The target was a bacterial MORN repeat variant.

Target sequence: MEQSKPEDYVHYHKDGSVWARGQTRDGVPTGYWEWFRRDGVRMRSGYFERGEQVGEWTTYDRNGAIHKVTVIKPGKRS

Starting antibody Fv (heavy chain H: and light chain L:, each numbered sequentially): VH: QVQLKQSGPGLVQPGGSLSITCTVSGFSLANYLIHWVRQSPGKGLEWLGVILQNGGTFYNTPFTSRLSINKDNSKSQVFFKMNSLQSNDTAIYYCARMNLTRSSSIDYWGQGTLVTVSA VL: DIQMTQSPVILSVSPGERVSFSCRASQSIVKQLHWYQQRTNGSPRLLIKYASESLSGIPSRFSGSGSGTDFTLSINSVESEDIADYYCQQVLKMPFTFGAGTKLELK

The two are predicted to dock like this:
Amino acid sequence: MEQSKPEDYVHYHKDGSVWARGQTRDGVPTGYWEWFRRDGVRMRSGYFERGEQVGEWTTYDRNGAIHKVTVIKPGKRS
Amino acid sequence: QVQLKQSGPGLVQPGGSLSITCTVSGFSLANYLIHWVRQSPGKGLEWLGVILQNGGTFYNTPFTSRLSINKDNSKSQVFFKMNSLQSNDTAIYYCARMNLTRSSSIDYWGQGTLVTVSA
Amino acid sequence: DIQMTQSPVILSVSPGERVSFSCRASQSIVKQLHWYQQRTNGSPRLLIKYASESLSGIPSRFSGSGSGTDFTLSINSVESEDIADYYCQQVLKMPFTFGAGTKLELK
């Protein structure tokens, strides 16, 4: 069977501002993702592979500056 | 090759209903949001609402009671319906595609549908 | 709702001149702002996204700047084909409001 293509995904806060965006494959998070506060300032970003966090994960302060970077090593899935 | 083609112009009596079909080609409706915007001399460009990839909708507050947006992904069609039109609803109505790939940008617009509400 | 105020209403310039369009938001929208061109009888055309990001197929004479509440679209050397209306739009949160537009005309 052919593997499904990743689909772009957006979820909005109740006020119509972006809460999260990224991609899914068959409803499962994949690729690069971003989360936002209601004022539009990015809160968090990172990568998924088959629903698991991988690669660099970054949190941002209220001004959008990098607060913390965590690197998920290859093979730490599951 | 991305296109949004809208059904032709409409003449509506006061209190009547407006239906516009936006037929898309060059992309899958399942992967994009479709926004509706109208343009009139009195109010300029006015955002009306959006249909999400999952069929959910957001409507601008003044229109929530009389606006309905639906789609059929298999037919590549988005359906815009507005009820209870009055003379100040005379405008050009557009459908427009929002790109979601690390983005929230409207990158392609339909040709517009002129709607005239006559007394 | 976030209000978008554009100024001036009309810009009259000679070919080859630099021109700037102003857009102000009623609250910070960070860089969540797009610019559109609309020629007579045409649909809007995306020129600049996220205040300053360029797009394939848009002449390099167009540029954008700004963040927060104050934004500028510039054409560094106006050509006759640039005669159009120009609109800003905020995309921070719904409803995604537009400015009233600025008309560019040649002297």
């Amino acid at each position: 069977m052919e593997q499904s293509k990743p689909e772009d995904y957006v979820h909005y806060h109740k006020d119509g501002s972006v809460w999260a965006r990224g991609q899914t494959r068959d409803g499962v998070p994949t690729g690069y993702w971003e989360w936002f506060r209601r004022d539009g300032v990015r809160m968090r970003s990172g990568y998924f592979e088959r629903g698991e966090q991988v690669g660099e994960w970054t949190t941002y302060d209220r001004n959008g500056a990098i607060h913390k970077v965590t690197v998920i090593k290859p093979g730490k899935r599951s | 090759q991305v296109q949004l083609k809208q059904s032709g112009p409409g003449l509506v009596q006061p209190g009547g209903s407006l239906s516009i079909t936006c037929t898309v080609s060059g992309f899958s409706l399942a992967n994009y949001l479709i926004h509706w915007v109208r343009q009139s001399p009195g109010k300029g460009l006015e955002w009306l609402g959006v249909i999400l990839q999952n069929g959910g909708t957001f409507y601008n507050t003044p229109f929530t009671s009389r606006l309905s947006i639906n789609k059929d992904n298999s037919k590549s069609q988005v359906f815009f319906k507005m009820n209870s039109l009055q003379s100040n609803d005379t405008a050009i109505y557009y459908c427009a595609r929002m790109n979601l790939t690390r983005s929230s940008s409207i990158d392609y617009w339909g040709q517009g549908t002129l709607v005239t509400v006559s007394a | 709702d976030i209000q978008m105020t554009q100024s001036p209403v009309i810009l009259s310039v000679s070919p080859g001149e630099r021109v700037s369009f102003s857009c102000r938001a009623s609250q910070s929208i960070v860089k969540q702002l797009h610019w559109y061109q609309q020629r007579t009888n045409g649909s809007p055309r995306l020129l600049i996204k996220y205040a300053s990001e360029s797009l394939s197929g848009i002449p390099s004479r167009f540029s954008g700047s700004g963040s927060g509440t104050d934004f500028t679209l510039s054409i560094n050397s106006v050509e006759s084909e640039d005669i159009a209306d120009y609109y800003c739009q905020q995309v921070l949160k719904m409803p995604f409001t537009f400015g009233a537009g600025t008309k560019l005309e040649l002297k």

All structures and outcomes were computational predictions, not laboratory measurements.

## Step 1: L:Phe96Gln

L:Phe96, in CDR-L3, only grazed target Tyr12 and Gly16. Of the baseline and the glutamine variant, the better predicted binder was the baseline, which was retained. The variant could not be placed reliably on the target. Despite its marginal contact, the aromatic ring may have supported the surrounding loops.

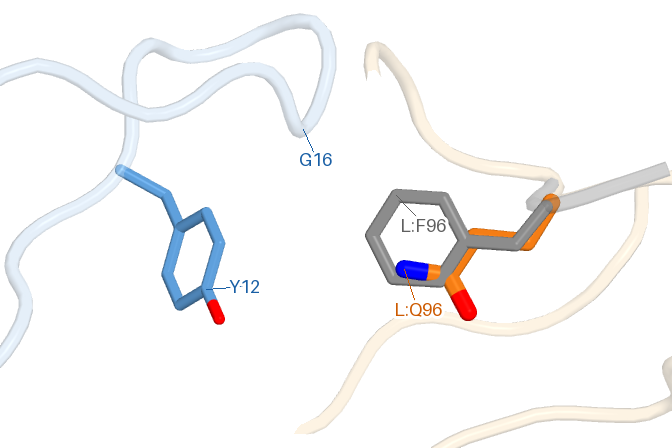
L:Phe96Gln is shown with the old side chain in gray, the new one in orange, and target Tyr12 and Gly16 in blue. Dashes in these pictures mark polar contacts in a single prediction; the text goes by what most predictions agree on, which may be fewer bonds.

## Step 2: H:Leu100Ile

H:Leu100, in CDR-H3, rested against target Asp8 and Val10. With isoleucine, the target was predicted to be held more tightly, and the variant became the baseline. Isoleucine kept both contacts and added target Tyr9, while H:Gln53 gained a hydrogen bond to the backbone of target Val10. Branching closer to the main chain probably fitted this strand better.

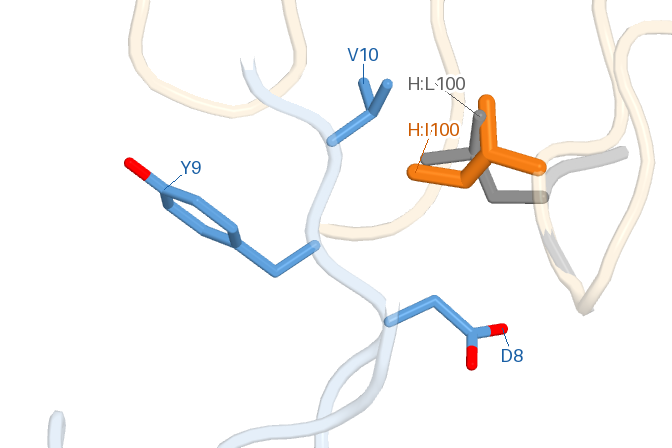
H:Leu100Ile is shown with target Asp8, Tyr9 and Val10.

## Step 3: H:Ser103Arg

H:Ser103, in CDR-H3, made only glancing contact with target Arg21. The arginine variant was expected to bind more weakly than the baseline and was dropped. Contact at this position stayed marginal, and H:Thr101 exchanged its hydrogen bond to target Asp8 for a backbone bond to Arg21. A long cation near another arginine may have shifted the loop.

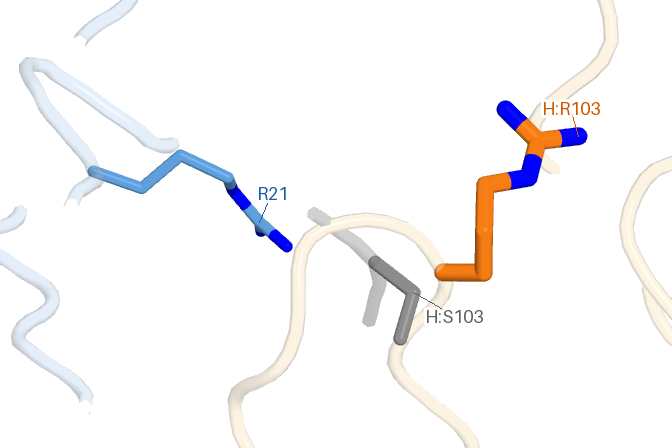
H:Ser103Arg is shown with target Arg21.

## Step 4: H:Arg102Glu

H:Arg102, in CDR-H3, lay against target Tyr32. The glutamate variant greatly underperformed the baseline in predicted binding and was discarded. No dependable bound structure emerged. Arginine can lay its flat, cationic end on an aromatic ring, an interaction that a shorter, acidic side chain probably could not replace.

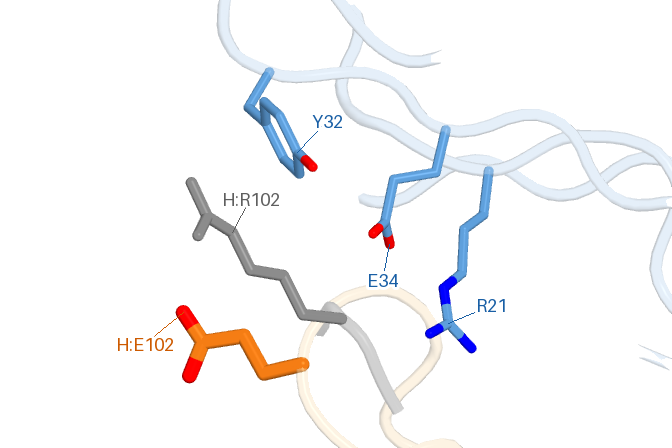
H:Arg102Glu is shown with target Arg21, Tyr32 and Glu34.

## Step 5: H:Leu33Ile

H:Leu33, in CDR-H1, contacted target Val10 and Tyr12. Between the isoleucine variant and the baseline, the baseline was by far the better predicted binder and stayed. The variant's position on the target was uncertain. Because the two residues are similarly hydrophobic isomers, shape was the likely cause: the swap that helped at H:100 did not transfer here.

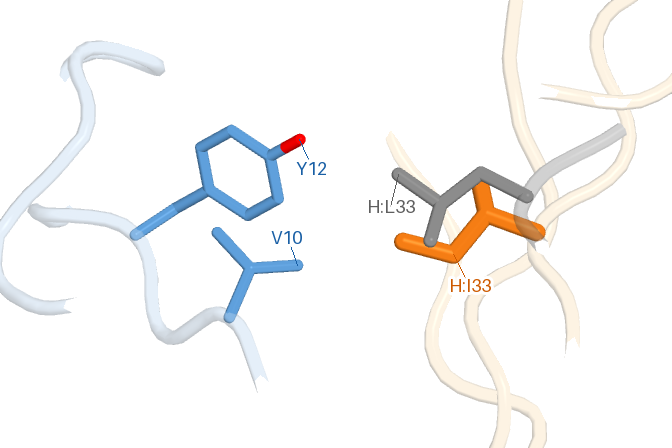
H:Leu33Ile is shown with target Val10 and Tyr12.

## Step 6: L:Val30Leu

L:Val30, in CDR-L1, skimmed the target loop containing Asp39, Gly40 and Val41. Leucine was predicted to tighten the hold on the target and was adopted. It packed against Gly40 and Val41, while H:Asn31 gained contact with target Glu7 and L:Lys93 with target Asp15. The longer hydrophobic side chain apparently closed a small gap.

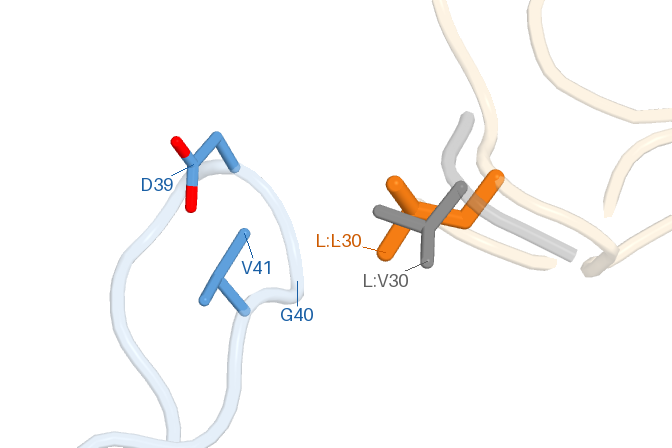
L:Val30Leu is shown with target Asp39, Gly40 and Val41.

## Step 7: H:Arg102Glu

H:Arg102, still against target Tyr32, was mutated to glutamate on the updated baseline. The variant was expected to bind far more weakly and was again rejected. Glutamate made no persistent target contact, and L:Lys93 lost target Asp15. The repeated result suggested that the arginine–tyrosine pairing mattered in both backgrounds.

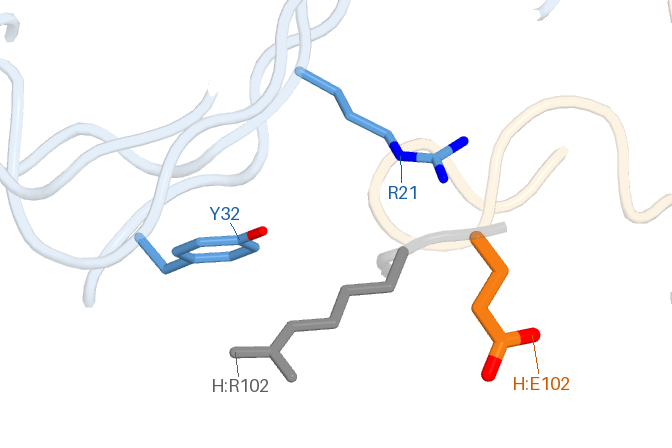
H:Arg102Glu is shown with target Arg21 and Tyr32.

## Step 8: H:Leu52Trp

H:Leu52, in CDR-H2, sat against target Tyr12. The tryptophan variant fell far short of the baseline in modelled binding and was set aside. It gave no trustworthy complex. Several binder residues already surrounded Tyr12, probably leaving too little room for an indole ring.

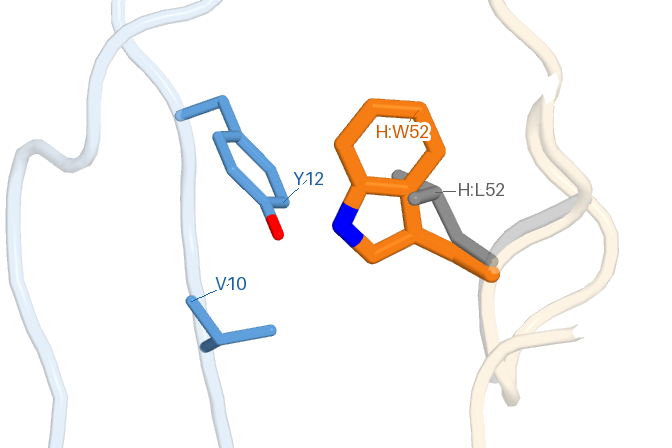
H:Leu52Trp is overlaid on the baseline pose with target Val10 and Tyr12.

## Step 9: H:Leu52Phe

The same leucine beside target Tyr12 was next changed to phenylalanine. Of the two designs, the baseline was the better predicted binder, so leucine remained. Phenylalanine still contacted Tyr12, but H:Phe58 moved from that residue to target Gly16, and H:Gln53 lost its bond to target Val10. The ring appeared to displace its neighbours, again suggesting limited space.

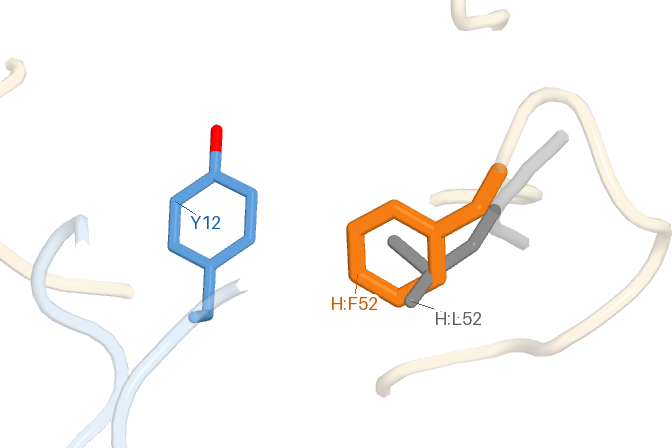
H:Leu52Phe is shown with target Tyr12.

## Step 10: L:Phe96Tyr

L:Phe96, at the fringe of target Tyr12 and Gly16, was replaced by tyrosine. With this mutation the target was predicted to be held more tightly, and it entered the baseline. The new residue only brushed Tyr12, and L:Lys93 lost target Asp15, so the contacts did not explain the gain. Alongside step 1, the result suggested a preference for an aromatic ring.

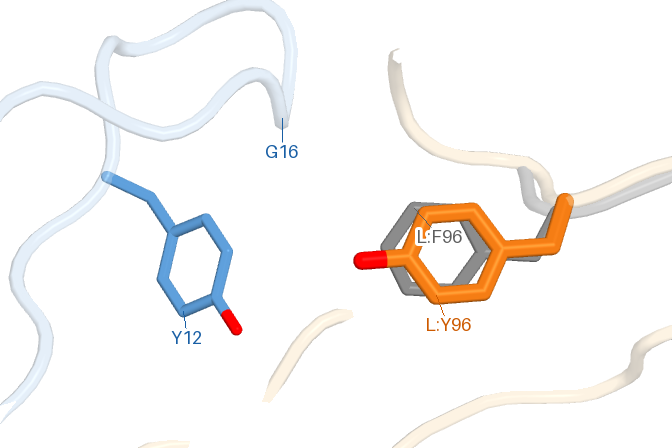
L:Phe96Tyr is shown with target Tyr12 and Gly16.

## Step 11: H:Ser103Asn

H:Ser103, still in faint contact with target Arg21, was changed to asparagine. Much weaker binding than the baseline's was expected, and serine was kept. Asparagine found no stable target partner. Although H:Phe58 gained target Gly16, H:Thr101 lost its packing and hydrogen bond with target Asp8, and L:Met94 lost its backbone bond to Gly16. An altered CDR-H3 conformation may have disturbed both chains' contacts.

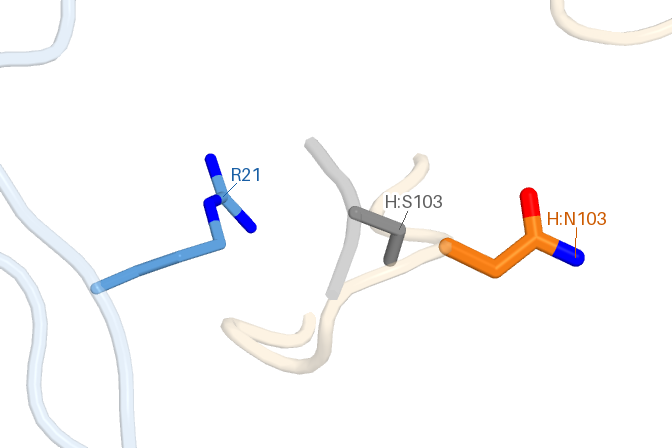
H:Ser103Asn is shown with target Arg21.

## Step 12: H:Ser103Val

Valine was then tried in place of the same serine near target Arg21. This variant underperformed the baseline in the prediction and was dropped. Valine scarcely reached Arg21. H:Arg102 gained a backbone hydrogen bond to Arg21 but left target Tyr32, and H:Gln53 lost its bond to target Val10. All three replacements were larger than serine, suggesting that its small size preserved the loop's arrangement.

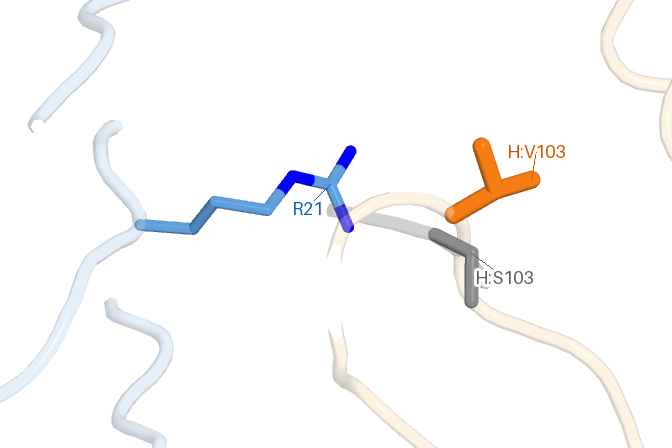
H:Ser103Val is shown with target Arg21.

## Step 13: H:Phe58Met

H:Phe58, in CDR-H2, leaned on target Tyr12. Neither the methionine variant nor the baseline was clearly the better predicted binder, so phenylalanine stayed. Methionine kept the Tyr12 contact, implying that hydrophobic bulk mattered more here than aromaticity.

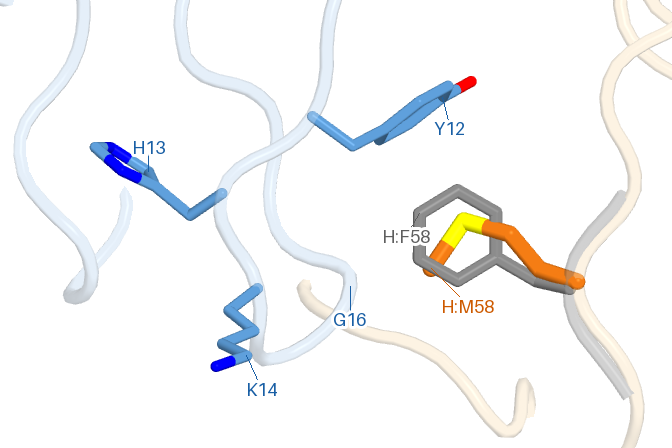
H:Phe58Met is shown with target Tyr12, His13, Lys14 and Gly16.

## Step 14: H:Gln53Arg

H:Gln53, in CDR-H2, contacted target Tyr9 and hydrogen-bonded to the backbone of target Val10. Arginine was predicted to weaken the hold on the target greatly and was not adopted. The binding mode was unresolved. A longer, charged side chain probably could not reproduce the neutral amide's fit against the strand.

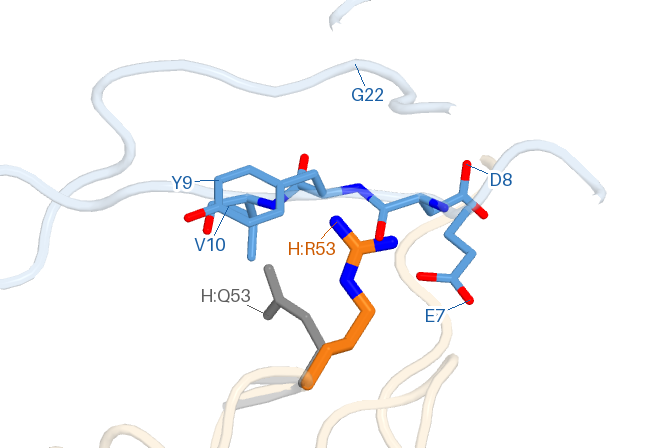
H:Gln53Arg is overlaid on the baseline pose with target Glu7, Asp8, Tyr9, Val10 and Gly22.

## Step 15: H:Thr101Asn

H:Thr101, in CDR-H3, both packed against and hydrogen-bonded to target Asp8. The asparagine variant was expected to bind about as tightly as the baseline, which was left unchanged. Asparagine kept only the packing, while H:Asn31 formed a hydrogen bond to the Asp8 backbone. One bond may have compensated for the other.

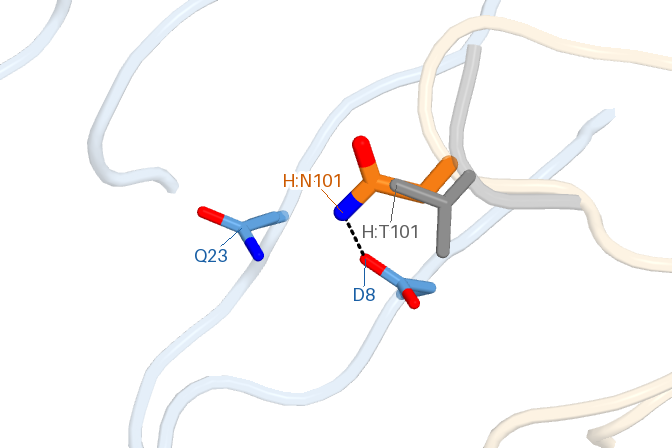
H:Thr101Asn is shown with target Asp8 and Gln23.

## Step 16: L:Lys93Thr

L:Lys93, in CDR-L3, lay alongside target Ser17. The threonine variant trailed the baseline by a wide margin in predicted binding and was rejected. With no reliable complex, the cause remained unclear. The short, branched residue may have lacked reach or distorted the loop carrying L:Met94.

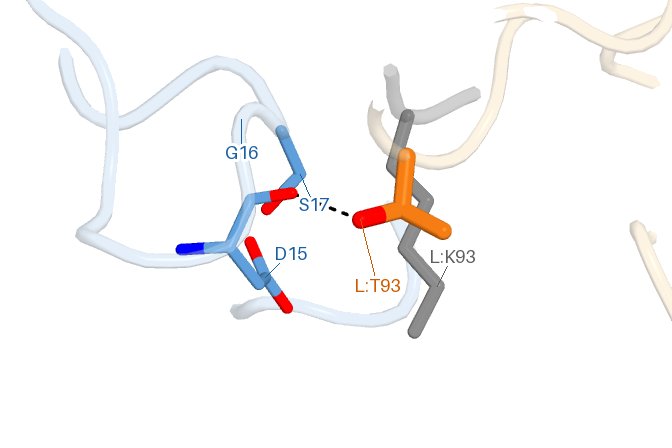
L:Lys93Thr is shown with target Asp15, Gly16 and Ser17.

## Final design and target preferences

The best design carried H:Leu100Ile/L:Val30Leu/L:Phe96Tyr. It was predicted to bind far better than the starting Fv, and its interface was modelled with moderate confidence.

Final sequence: VH: QVQLKQSGPGLVQPGGSLSITCTVSGFSLANYLIHWVRQSPGKGLEWLGVILQNGGTFYNTPFTSRLSINKDNSKSQVFFKMNSLQSNDTAIYYCARMNITRSSSIDYWGQGTLVTVSA VL: DIQMTQSPVILSVSPGERVSFSCRASQSILKQLHWYQQRTNGSPRLLIKYASESLSGIPSRFSGSGSGTDFTLSINSVESEDIADYYCQQVLKMPYTFGAGTKLELK

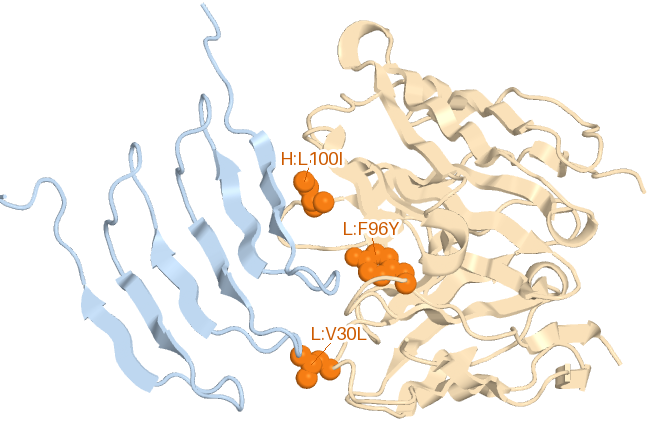
The final complex is shown with the target in pale blue, the binder in pale orange and the mutated side chains as orange spheres.

The predictions favored closely fitted hydrophobic residues along the target strand from Asp8 to Tyr12: isoleucine at H:100, leucine at H:33 and H:52, and phenylalanine or methionine at H:58. They also favored glutamine at H:53 for that strand's backbone, arginine at H:102 for target Tyr32, leucine at L:30 for target Gly40 and Val41, and lysine at L:93 for target Ser17. Serine at H:103 and tyrosine at L:96 were preferred despite little direct contact, while H:101 accepted threonine or asparagine.

Three untested residues completed the modelled interface. H:Ser104 hydrogen-bonded to target Arg21, L:Leu92 contacted target Asp39, and L:Met94 contacted target Tyr12 and Gly16, forming a backbone bond with the latter.

The predictions disfavored aromatic bulk at H:52, beta-branched replacements at H:33 and L:93, arginine at H:53, charge reversal at H:102, larger residues at H:103 and loss of the ring at L:96. Every predicted gain came from a conservative mutation, although H:Leu33Ile showed that similar chemistry alone did not ensure a fit.